# Designing a minibinder against a cysteine hydrolase

The target is a cysteine hydrolase from a Chloroflexia bacterium.

Target sequence: MEDVPLQDLGSLAGPKQTAVVSVDVQRIFTGLPLYPPVDQVLGNLGRFLNESRAFGVPVVIVRIIVAPEVYSSVWQRQFPRHDATWLTQATRNVEYEPGFEPREGDVVLTKHRYSAFIDTPLETILRTRSIRTVVVAGLTTDVCVGSTARDAFQRDFHVITLADCCAEMTRVRHEAALETLADNFGTVCTSPDLVALWRSRRPSAPPEAASIRTRRS

Starting binder sequence: MSKFDELLEELAEAAEEKDMIRDFFFLLVDMQQNAGDNPDEQADLETIIEYLHEEEFDELIEFLENR

Backbone model:
């Protein structure tokens, strides 16, 4: 398996150039018996989101809502067992998992397809904040997380997918999705490793308003 | 026949027809709601989930047929 080791990103993976995209931590997905066990994944992700905020890393909270005006016949054909309202606010399915509601300072996005980039302002938000690295986590590993990571890479972001903060229907699909992401769409690592990288780059003393490095091209 | 047993039969039918994996998972949610605190039914669900996580469909079908 080939990947880009986290250390090779250096300052690109640091807090100043990184944003976190938390994908679809919503009741319909957290209520499924996913792999790895959802409570472990949510514990890992919850701690990671708190660390991200403490480091000043922007957190983007994304949920999926597919309202009737965007619920296409393609979707109805793909999901024939579901009422066309199953991903709307007429249900509790779209509610955030308790403890994963957006917090003050978070960026809040609603998406209508699998990738968080499709028909959302995500790319513009990231560019406006001079973000170079996108951390992707949430549900599910191969679908919304995987689609988002693939789109981020193809838009020339450095991508980190957090293996311990994602879950899928089966172990087989979860591990295969992570393998493909590690081979072709950036870096796959764990949330403690990324936080350790952030801690290693904290200034030991606050040389406040010290020299500003500018590298414009 | 309990509602849980009716849902088990639906799961077995879905497995024999090779329905998509996500359809099994939505049936599992219904089964979990109908099992409540029944320890035998909770043990069945745990076994079914383990087979599904490993994509061991032949073993799942055999388990369902022998229940």
């Amino acid at each position: 398996m080939e990947d880009v080791p986290l250390q090779d990103l250096g300052s690109l993976a640091g807090p100043k150039q990184t944003a976190v995209v938390s994908v679809d931590v919503q009741r319909i997905f957290t209520g499924l018996p996913l792999y790895p066990p959802v409570d472990q994944v949510l514990g890992n992700l919850g701690r990671f989101l708190n660390e991200s905020r403490a480091f000043g890393v922007p957190v983007v909270i994304v949920r999926i809502i597919v309202a009737p005006e965007v619920y296409s016949s393609v979707w109805q054909r793909q999901f024939p067992r579901h009422d066309a309202t199953w991903l709307t606010q007429a249900t509790r399915n779209v509610e955030y998992e308790p403890g994963f509601e957006p917090r003050e300072g978070d960026v809040v996005l609603t998406k209508h397809r699998y990738s968080a980039f499709i028909d959302t302002p995500l790319e513009t938000i990231l560019r406006t904040r001079s973000i170079r690295t996108v951390v992707v986590a949430g549900l599910t590993t191969d679908v919304c997380v995987g689609s988002t990571a693939r789109d981020a890479f193809q838009r020339d972001f450095h991508v980190i997918t957090l293996a311990d903060c994602c879950a899928e229907m089966t172990r087989v699909r979860h591990e295969a999705a992570l393998e493909t992401l590690a081979d072709n769409f950036g870096t796959v690592c764990t949330s403690p490793d990324l936080v350790a990288l952030w801690r290693s780059r904290r200034p030991s003393a606050p040389p406040e308003a010290a020299s500003i490095r500018t590298r414009r091209s | 026949m309990s509602k849980f047993d009716e849902l088990l039969e639906e799961l077995a039918e879905a497995a024999e027809e090779k329905d998509m994996i996500r359809d099994f998972f939505f049936l599992l949610v219904d089964m979990q709601q109908n099992a409540g605190d029944n320890p035998d039914e909770q043990a069945d669900l745990e076994t079914i989930i383990e087979y599904l996580h490993e994509e061991e469909f032949d073993e799942l079908i055999e388990f369902l047929e022998n229940r």

All structures here are computed, so read every effect on binding as a prediction rather than a measurement.

## Around the target's Arg81 and Phe79

Problem: If the binder takes Asp19 to Arg and Asp23 to Tyr, is it predicted to hold the target more firmly?

Solution: Yes, more firmly, and this becomes the working design. Both aspartates formed salt bridges with the target's Arg81. Tyr23, in helix 2, now packs against that arginine, while Arg19, in the preceding loop, brings a like charge close to it. The binder's Arg22 also gains contact with the target's Met169. An aromatic ring can lie along an arginine, which may outweigh the lost charge pairs.

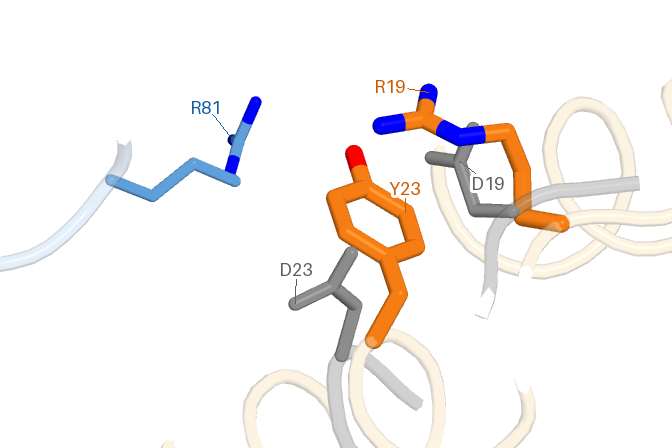
Asp19 to Arg and Asp23 to Tyr beside the target's Arg81, with old side chains gray, new ones orange and target residues blue. Throughout, dashed lines are the polar contacts of just the one model drawn; a bond that most other predictions lack is treated as absent in the text.

Problem: Are Arg22 to Thr and Ile49 to Glu a predicted upgrade?

Solution: No, a steep downgrade. Arg22 hydrogen-bonded to the backbone of the target's Gln78 and packed against Phe79 and Met169; the shorter threonine only grazes Met169. Glu49, in helix 3, still meets the target's Pro33, but offers a charge to a nonpolar ring. Either substitution could be responsible.

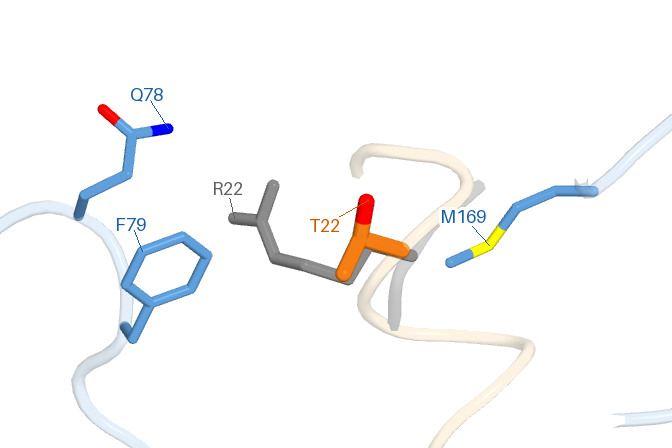
Arg22 to Thr, with the target's Gln78, Phe79 and Met169.

Problem: Suppose the working design acquires Ile21 to Leu, Arg22 to Thr and Val29 to Tyr, all in helix 2. Which way does predicted binding move?

Solution: Downward. Leu21 keeps the target's Arg173 but trades Thr170 for Met169, and Thr22 again gives up Gln78 and Phe79. Tyr29 rests on the target's Gly31, which valine hardly reached, yet that gain does not rescue the combination.

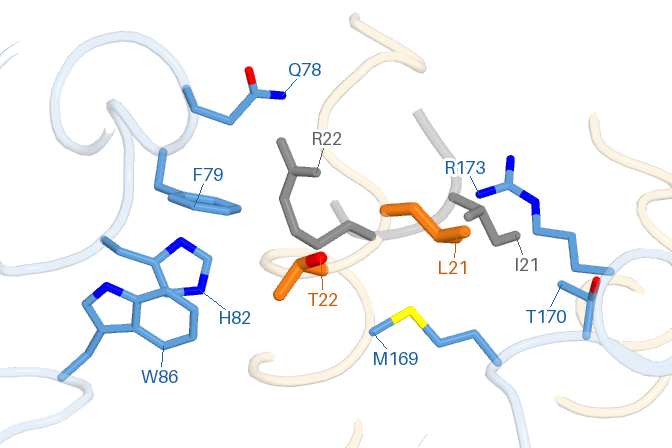
Ile21 to Leu and Arg22 to Thr, with target residues including Gln78, Phe79, Met169, Thr170 and Arg173.

## Along the target's Thr170 to Arg173

Problem: Would Ile21 to Glu, His53 to Glu and Glu55 to His tighten the modelled grip?

Solution: No, it loosens greatly, and the binder has no reliable placement. Previously, Ile21 packed against the target's Thr170 and Arg173, and His53, in helix 3, bonded to the backbone at Pro33 and Arg171. Glu55, in the following loop, hydrogen-bonded to the target's Thr170 and paired with Arg173. Disturbing all three together is probably too much.

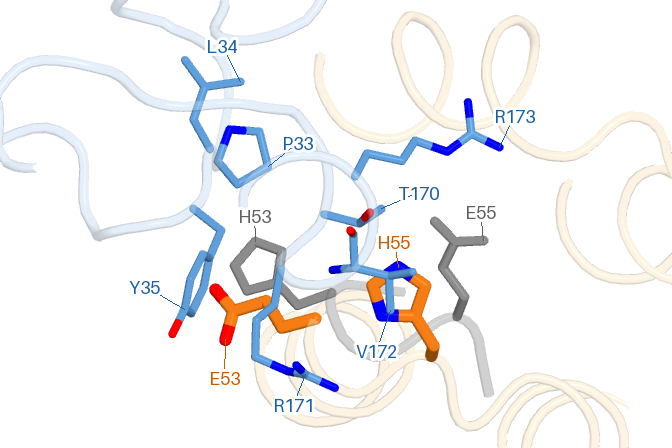
His53 to Glu and Glu55 to His, overlaid on the earlier pose near the target's Pro33, Tyr35 and Thr170 to Arg173.

Problem: Do Tyr23 to Gln and His53 to Gln count as a computed upgrade?

Solution: No, a large downgrade. Gln23 leaves the target's Arg81 and only brushes Phe79. Gln53 preserves histidine's backbone bonds and adds one to the target's Leu34, but loses the packing on Tyr35. The binder's Ile21 also slips off the target's Thr170. An extra hydrogen bond apparently cannot replace the lost packing.

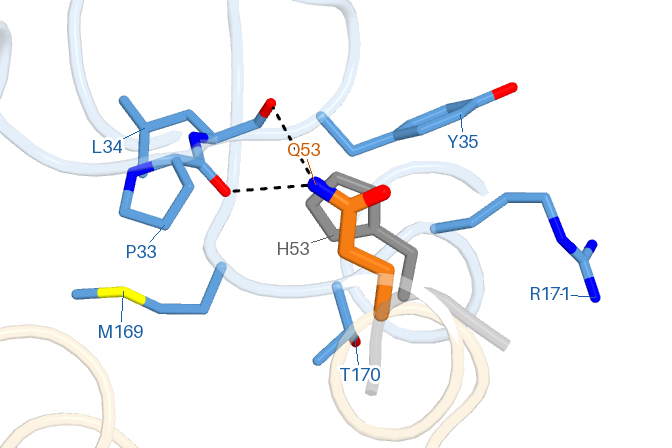
His53 to Gln, with target residues including Pro33, Leu34, Tyr35 and Arg171.

Problem: With Ile21 to Met, Gln32 to Asn and Glu55 to Lys, where does predicted binding go?

Solution: Sharply downward, with no trustworthy pose to inspect. The binder's Gln32 had only skimmed the target's Gly31 and Pro33. Lys55 is a likelier suspect, since it puts a positive charge where glutamate paired with the target's Arg173, though Met21 may contribute.

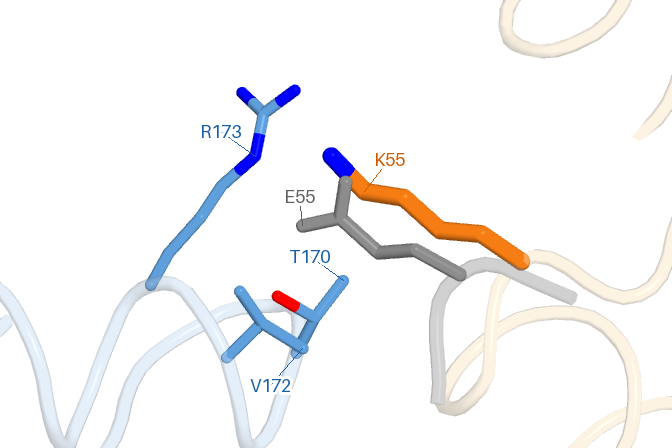
Glu55 to Lys, overlaid on the earlier pose beside the target's Thr170, Val172 and Arg173.

## Helix 2 and the target's Pro33 and Met169

Problem: Given Arg22 to Thr, Phe24 to Met and Val29 to Tyr, would the binder be expected to hold on more firmly?

Solution: Yes, and all three enter the working design. Thr22 only lightly touches the target's Phe79 and Met169, and position 24 has no lasting target contact before or after. Tyr29 covers the target's Gly31, whose lack of a side chain may leave room for a ring. Thr22 and Tyr29 fared worse alongside Leu21, so keeping Ile21 or adding Met24 seems to matter; the contacts do not settle which.

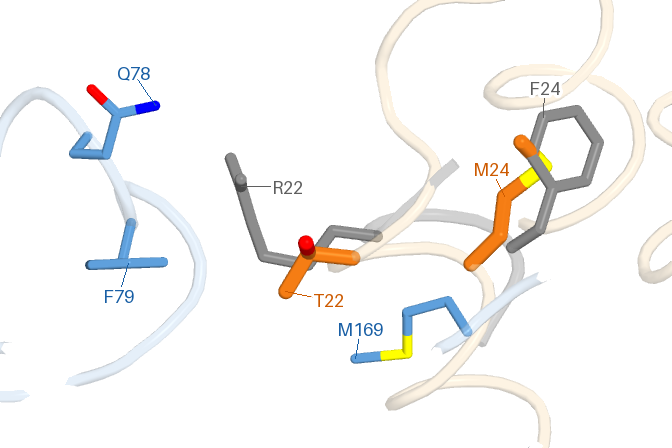
Arg22 to Thr and Phe24 to Met, with the target's Gln78, Phe79 and Met169.

Problem: Is the trio Tyr23 to Met, Phe25 to Tyr and Glu55 to Ile an upgrade in the model?

Solution: No, a downgrade. Met23 packs on the target's Arg81 without the hydrogen bond that tyrosine makes in the working design. Tyr25 keeps the target's Pro33 and Met169 and adds a bond to the Met169 backbone. Ile55 retains packing but cannot bond to the target's Thr170 or pair with Arg173. The polar losses plausibly outweigh the gain.

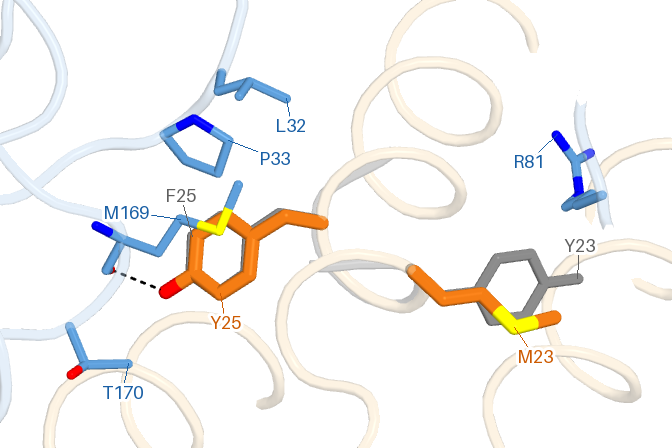
Phe25 to Tyr and Tyr23 to Met, with target residues including Pro33, Arg81 and Met169.

Problem: If Lys3 to Glu and Phe25 to Met are introduced, how does computed binding shift?

Solution: Downward. Position 3, in helix 1, makes no stable target contact either way. Met25 keeps the target's Pro33 and Met169 and also reaches Leu32 and Leu34, so the contacts do not explain the decline.

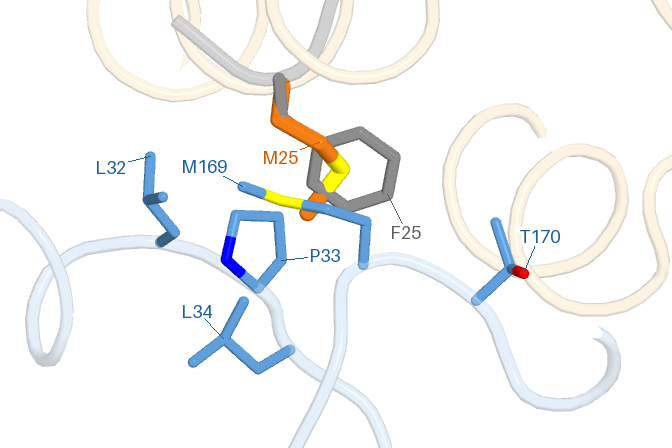
Phe25 to Met, with target residues including Leu32, Pro33, Leu34 and Met169.

Problem: Would Ile21 to Val, Ile49 to Ala and Glu54 to Asp strengthen the predicted hold?

Solution: No, they weaken it. Val21 loses the target's Thr170, Ala49 offers less surface to Pro33, and Asp54 keeps the salt bridge to Arg171 but no longer packs against it. The binder's Tyr29 gains contacts with the target's Ile28 and Asn93, yet shortening three side chains probably loosens the fit.

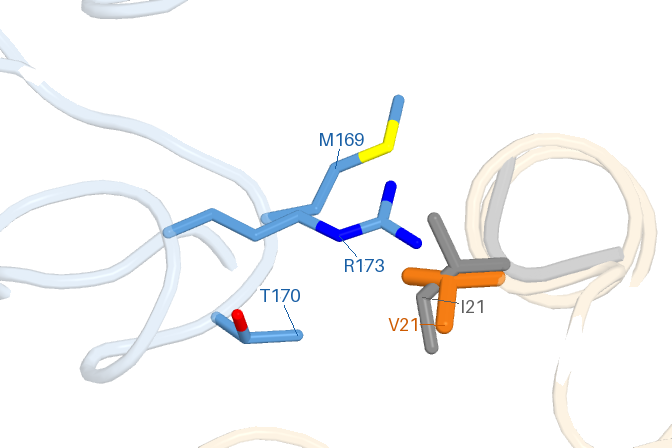
Ile21 to Val, with the target's Met169, Thr170 and Arg173.

## The surface from the target's Ile28 to Trp86

Problem: Are Glu10 to Thr, Phe26 to His and Glu55 to Met a modelled upgrade?

Solution: No, a downgrade. Thr10, in helix 1, loses a faint contact with the target's Arg81. Phe26 sat among the target's Ile28, Leu32, His82 and Trp86; histidine bonds to His82 but loses Ile28, and may be too polar for this largely greasy patch. Met55 also forfeits the polar links to the target's Thr170 and Arg173.

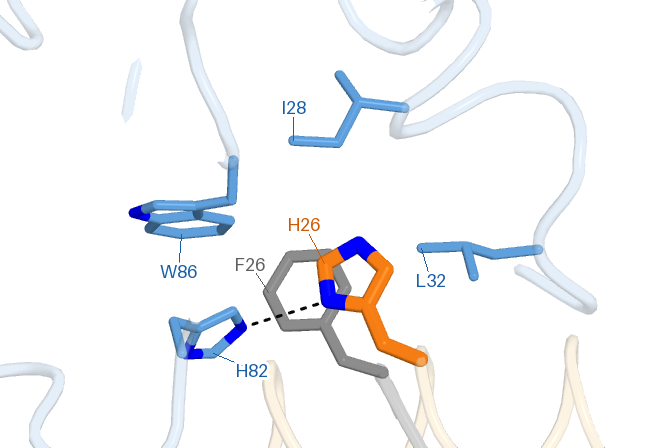
Phe26 to His, with the target's Ile28, Leu32, His82 and Trp86.

Problem: Imagine Tyr23 to Ala, Tyr29 to Phe and Leu52 to Ile in the working design. Which way is binding expected to move?

Solution: Far downward. Ala23 scarcely reaches the target's Arg81, losing both packing and a hydrogen bond. Phe29 still covers the target's Gly31, and position 52 remains marginal at Thr170, so removing the ring at 23 is the likeliest cause.

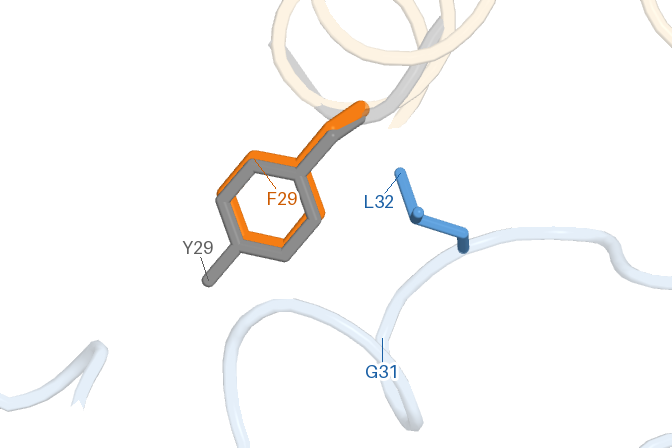
Tyr29 to Phe, with the target's Gly31 and Leu32.

Problem: With Phe26 to Leu, Leu28 to Phe and Glu55 to Leu, is the computed grip firmer?

Solution: No, much weaker. Leu26 picks up the target's Phe79 but abandons Ile28 and Leu32, while Phe28 stays on Pro33. Leu55 merely packs on the target's Thr170, without its former bond or salt bridge. The binder's His53 and Glu54 also lose contacts with the target's Tyr35 and Arg171, suggesting that the end of helix 3 loosens.

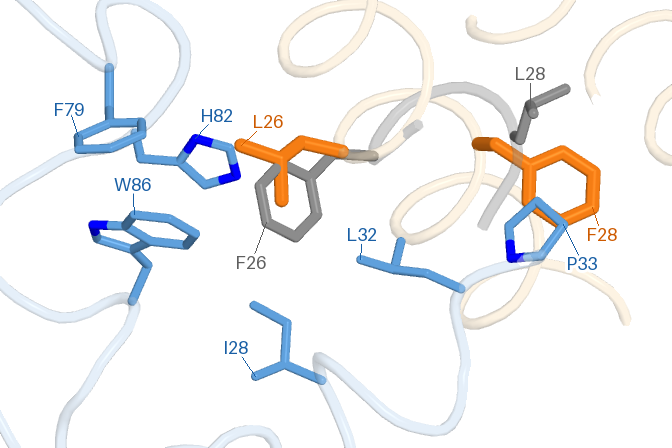
Phe26 to Leu and Leu28 to Phe, with target residues including Ile28, Leu32, Pro33 and Trp86.

## Helices 2 and 3 against the target's loops

Problem: Do Ile21 to Glu, His53 to Ser and Glu55 to Thr make a predicted upgrade?

Solution: No, a severe downgrade, and the binder's position becomes uncertain. Glu21 puts a charge where isoleucine packed on the target's Met169, Thr170 and Arg173. Ser53 and Thr55 are probably too short to replace the contacts with the target's Tyr35 and Arg173.

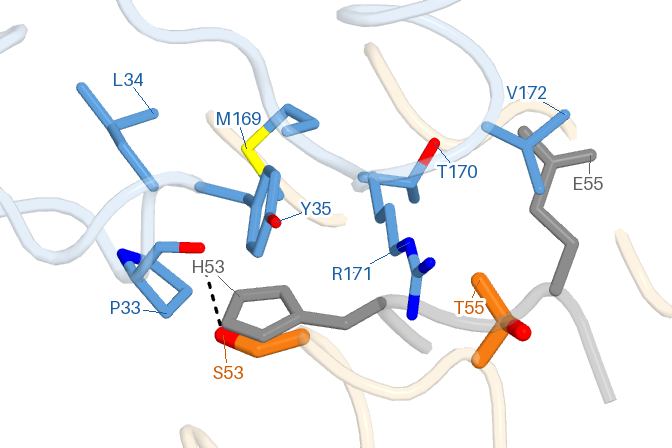
His53 to Ser and Glu55 to Thr, with target residues including Pro33, Tyr35, Thr170 and Arg171.

Problem: Should the binder acquire Tyr23 to Phe, Tyr29 to Phe and Glu54 to Pro, where would modelled binding head?

Solution: Steeply downward, again without a dependable pose. Both tyrosines lose their hydroxyls, and Tyr23 had been hydrogen-bonding to the target's Arg81. Pro54 cannot form a salt bridge with the target's Arg171 and may distort the end of helix 3.

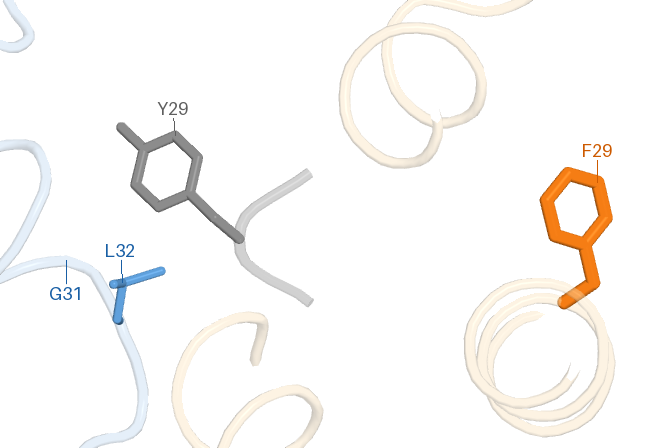
Tyr29 to Phe, overlaid on the earlier pose beside the target's Gly31 and Leu32.

Problem: Would Met20 to Gly, Phe25 to Met and Leu28 to Tyr give a firmer predicted hold?

Solution: Yes, and all three are carried forward. Gly20 gives up a faint contact with the target's Arg81, Met25 adds Leu32 to Pro33 and Met169, and Tyr28 stays on Pro33. Glycine may let its loop resettle: the binder's Arg19 now bonds to the target's Arg77 backbone and packs on Pro80, while Glu10 packs on Arg81. These gains come despite lost contacts from the binder's His53 and Glu54 to the target's Tyr35 and Arg171. Met25 appeared in a losing step earlier, so it cannot simply take the credit.

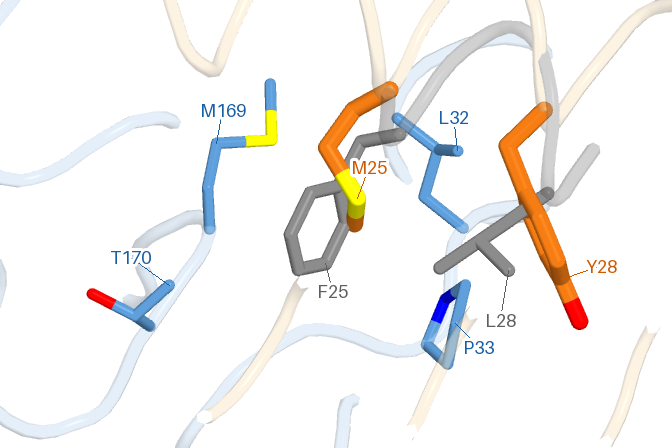
Phe25 to Met and Leu28 to Tyr, with the target's Leu32, Pro33, Met169 and Thr170.

## The whole interface

That step gives the best design overall, with a confidently modelled interface and far better predicted binding than the start.

Final binder sequence: MSKFDELLEELAEAAEEKRGITYMMFLYYDMQQNAGDNPDEQADLETIIEYLHEEEFDELIEFLENR

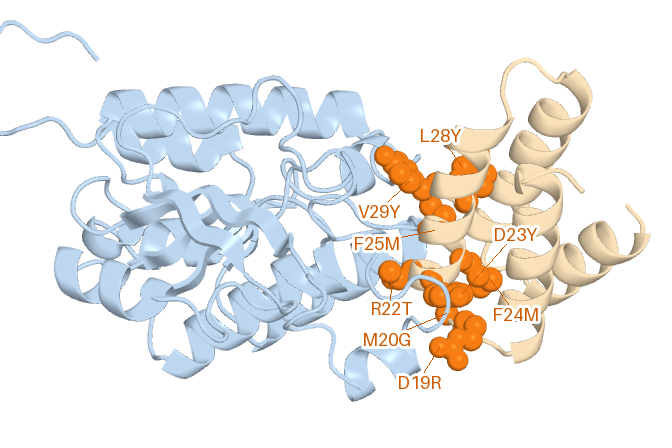
The final complex, with the target pale blue, the binder pale orange and side chains that differ from the start as orange spheres.

Substitutions always came in groups, so the preferences at single positions are inferences. In helix 2, the predictions favor isoleucine at 21 against the target's Met169, Thr170 and Arg173; tyrosine at 23 against Phe79, Pro80, Arg81 and Trp86; and phenylalanine at 26 against Ile28, Phe29, Leu32 and Trp86. The binder's Tyr29 covers the target's Gly31 and now hydrogen-bonds to Asn93.

Around the target's Pro33, they favor sizeable uncharged side chains, here the binder's Met25, Tyr28 and Ile49, with His53 bonding to the proline's backbone. They also favor glutamate at 55, which bonds to the target's Thr170 and pairs with Arg173; every variant replacing it fared worse.

The changes to avoid, on these predictions, are putting a charge at binder position 21 or 49, shrinking the side chain at 23, 26 or 53, and removing or reversing the negative charge at 55.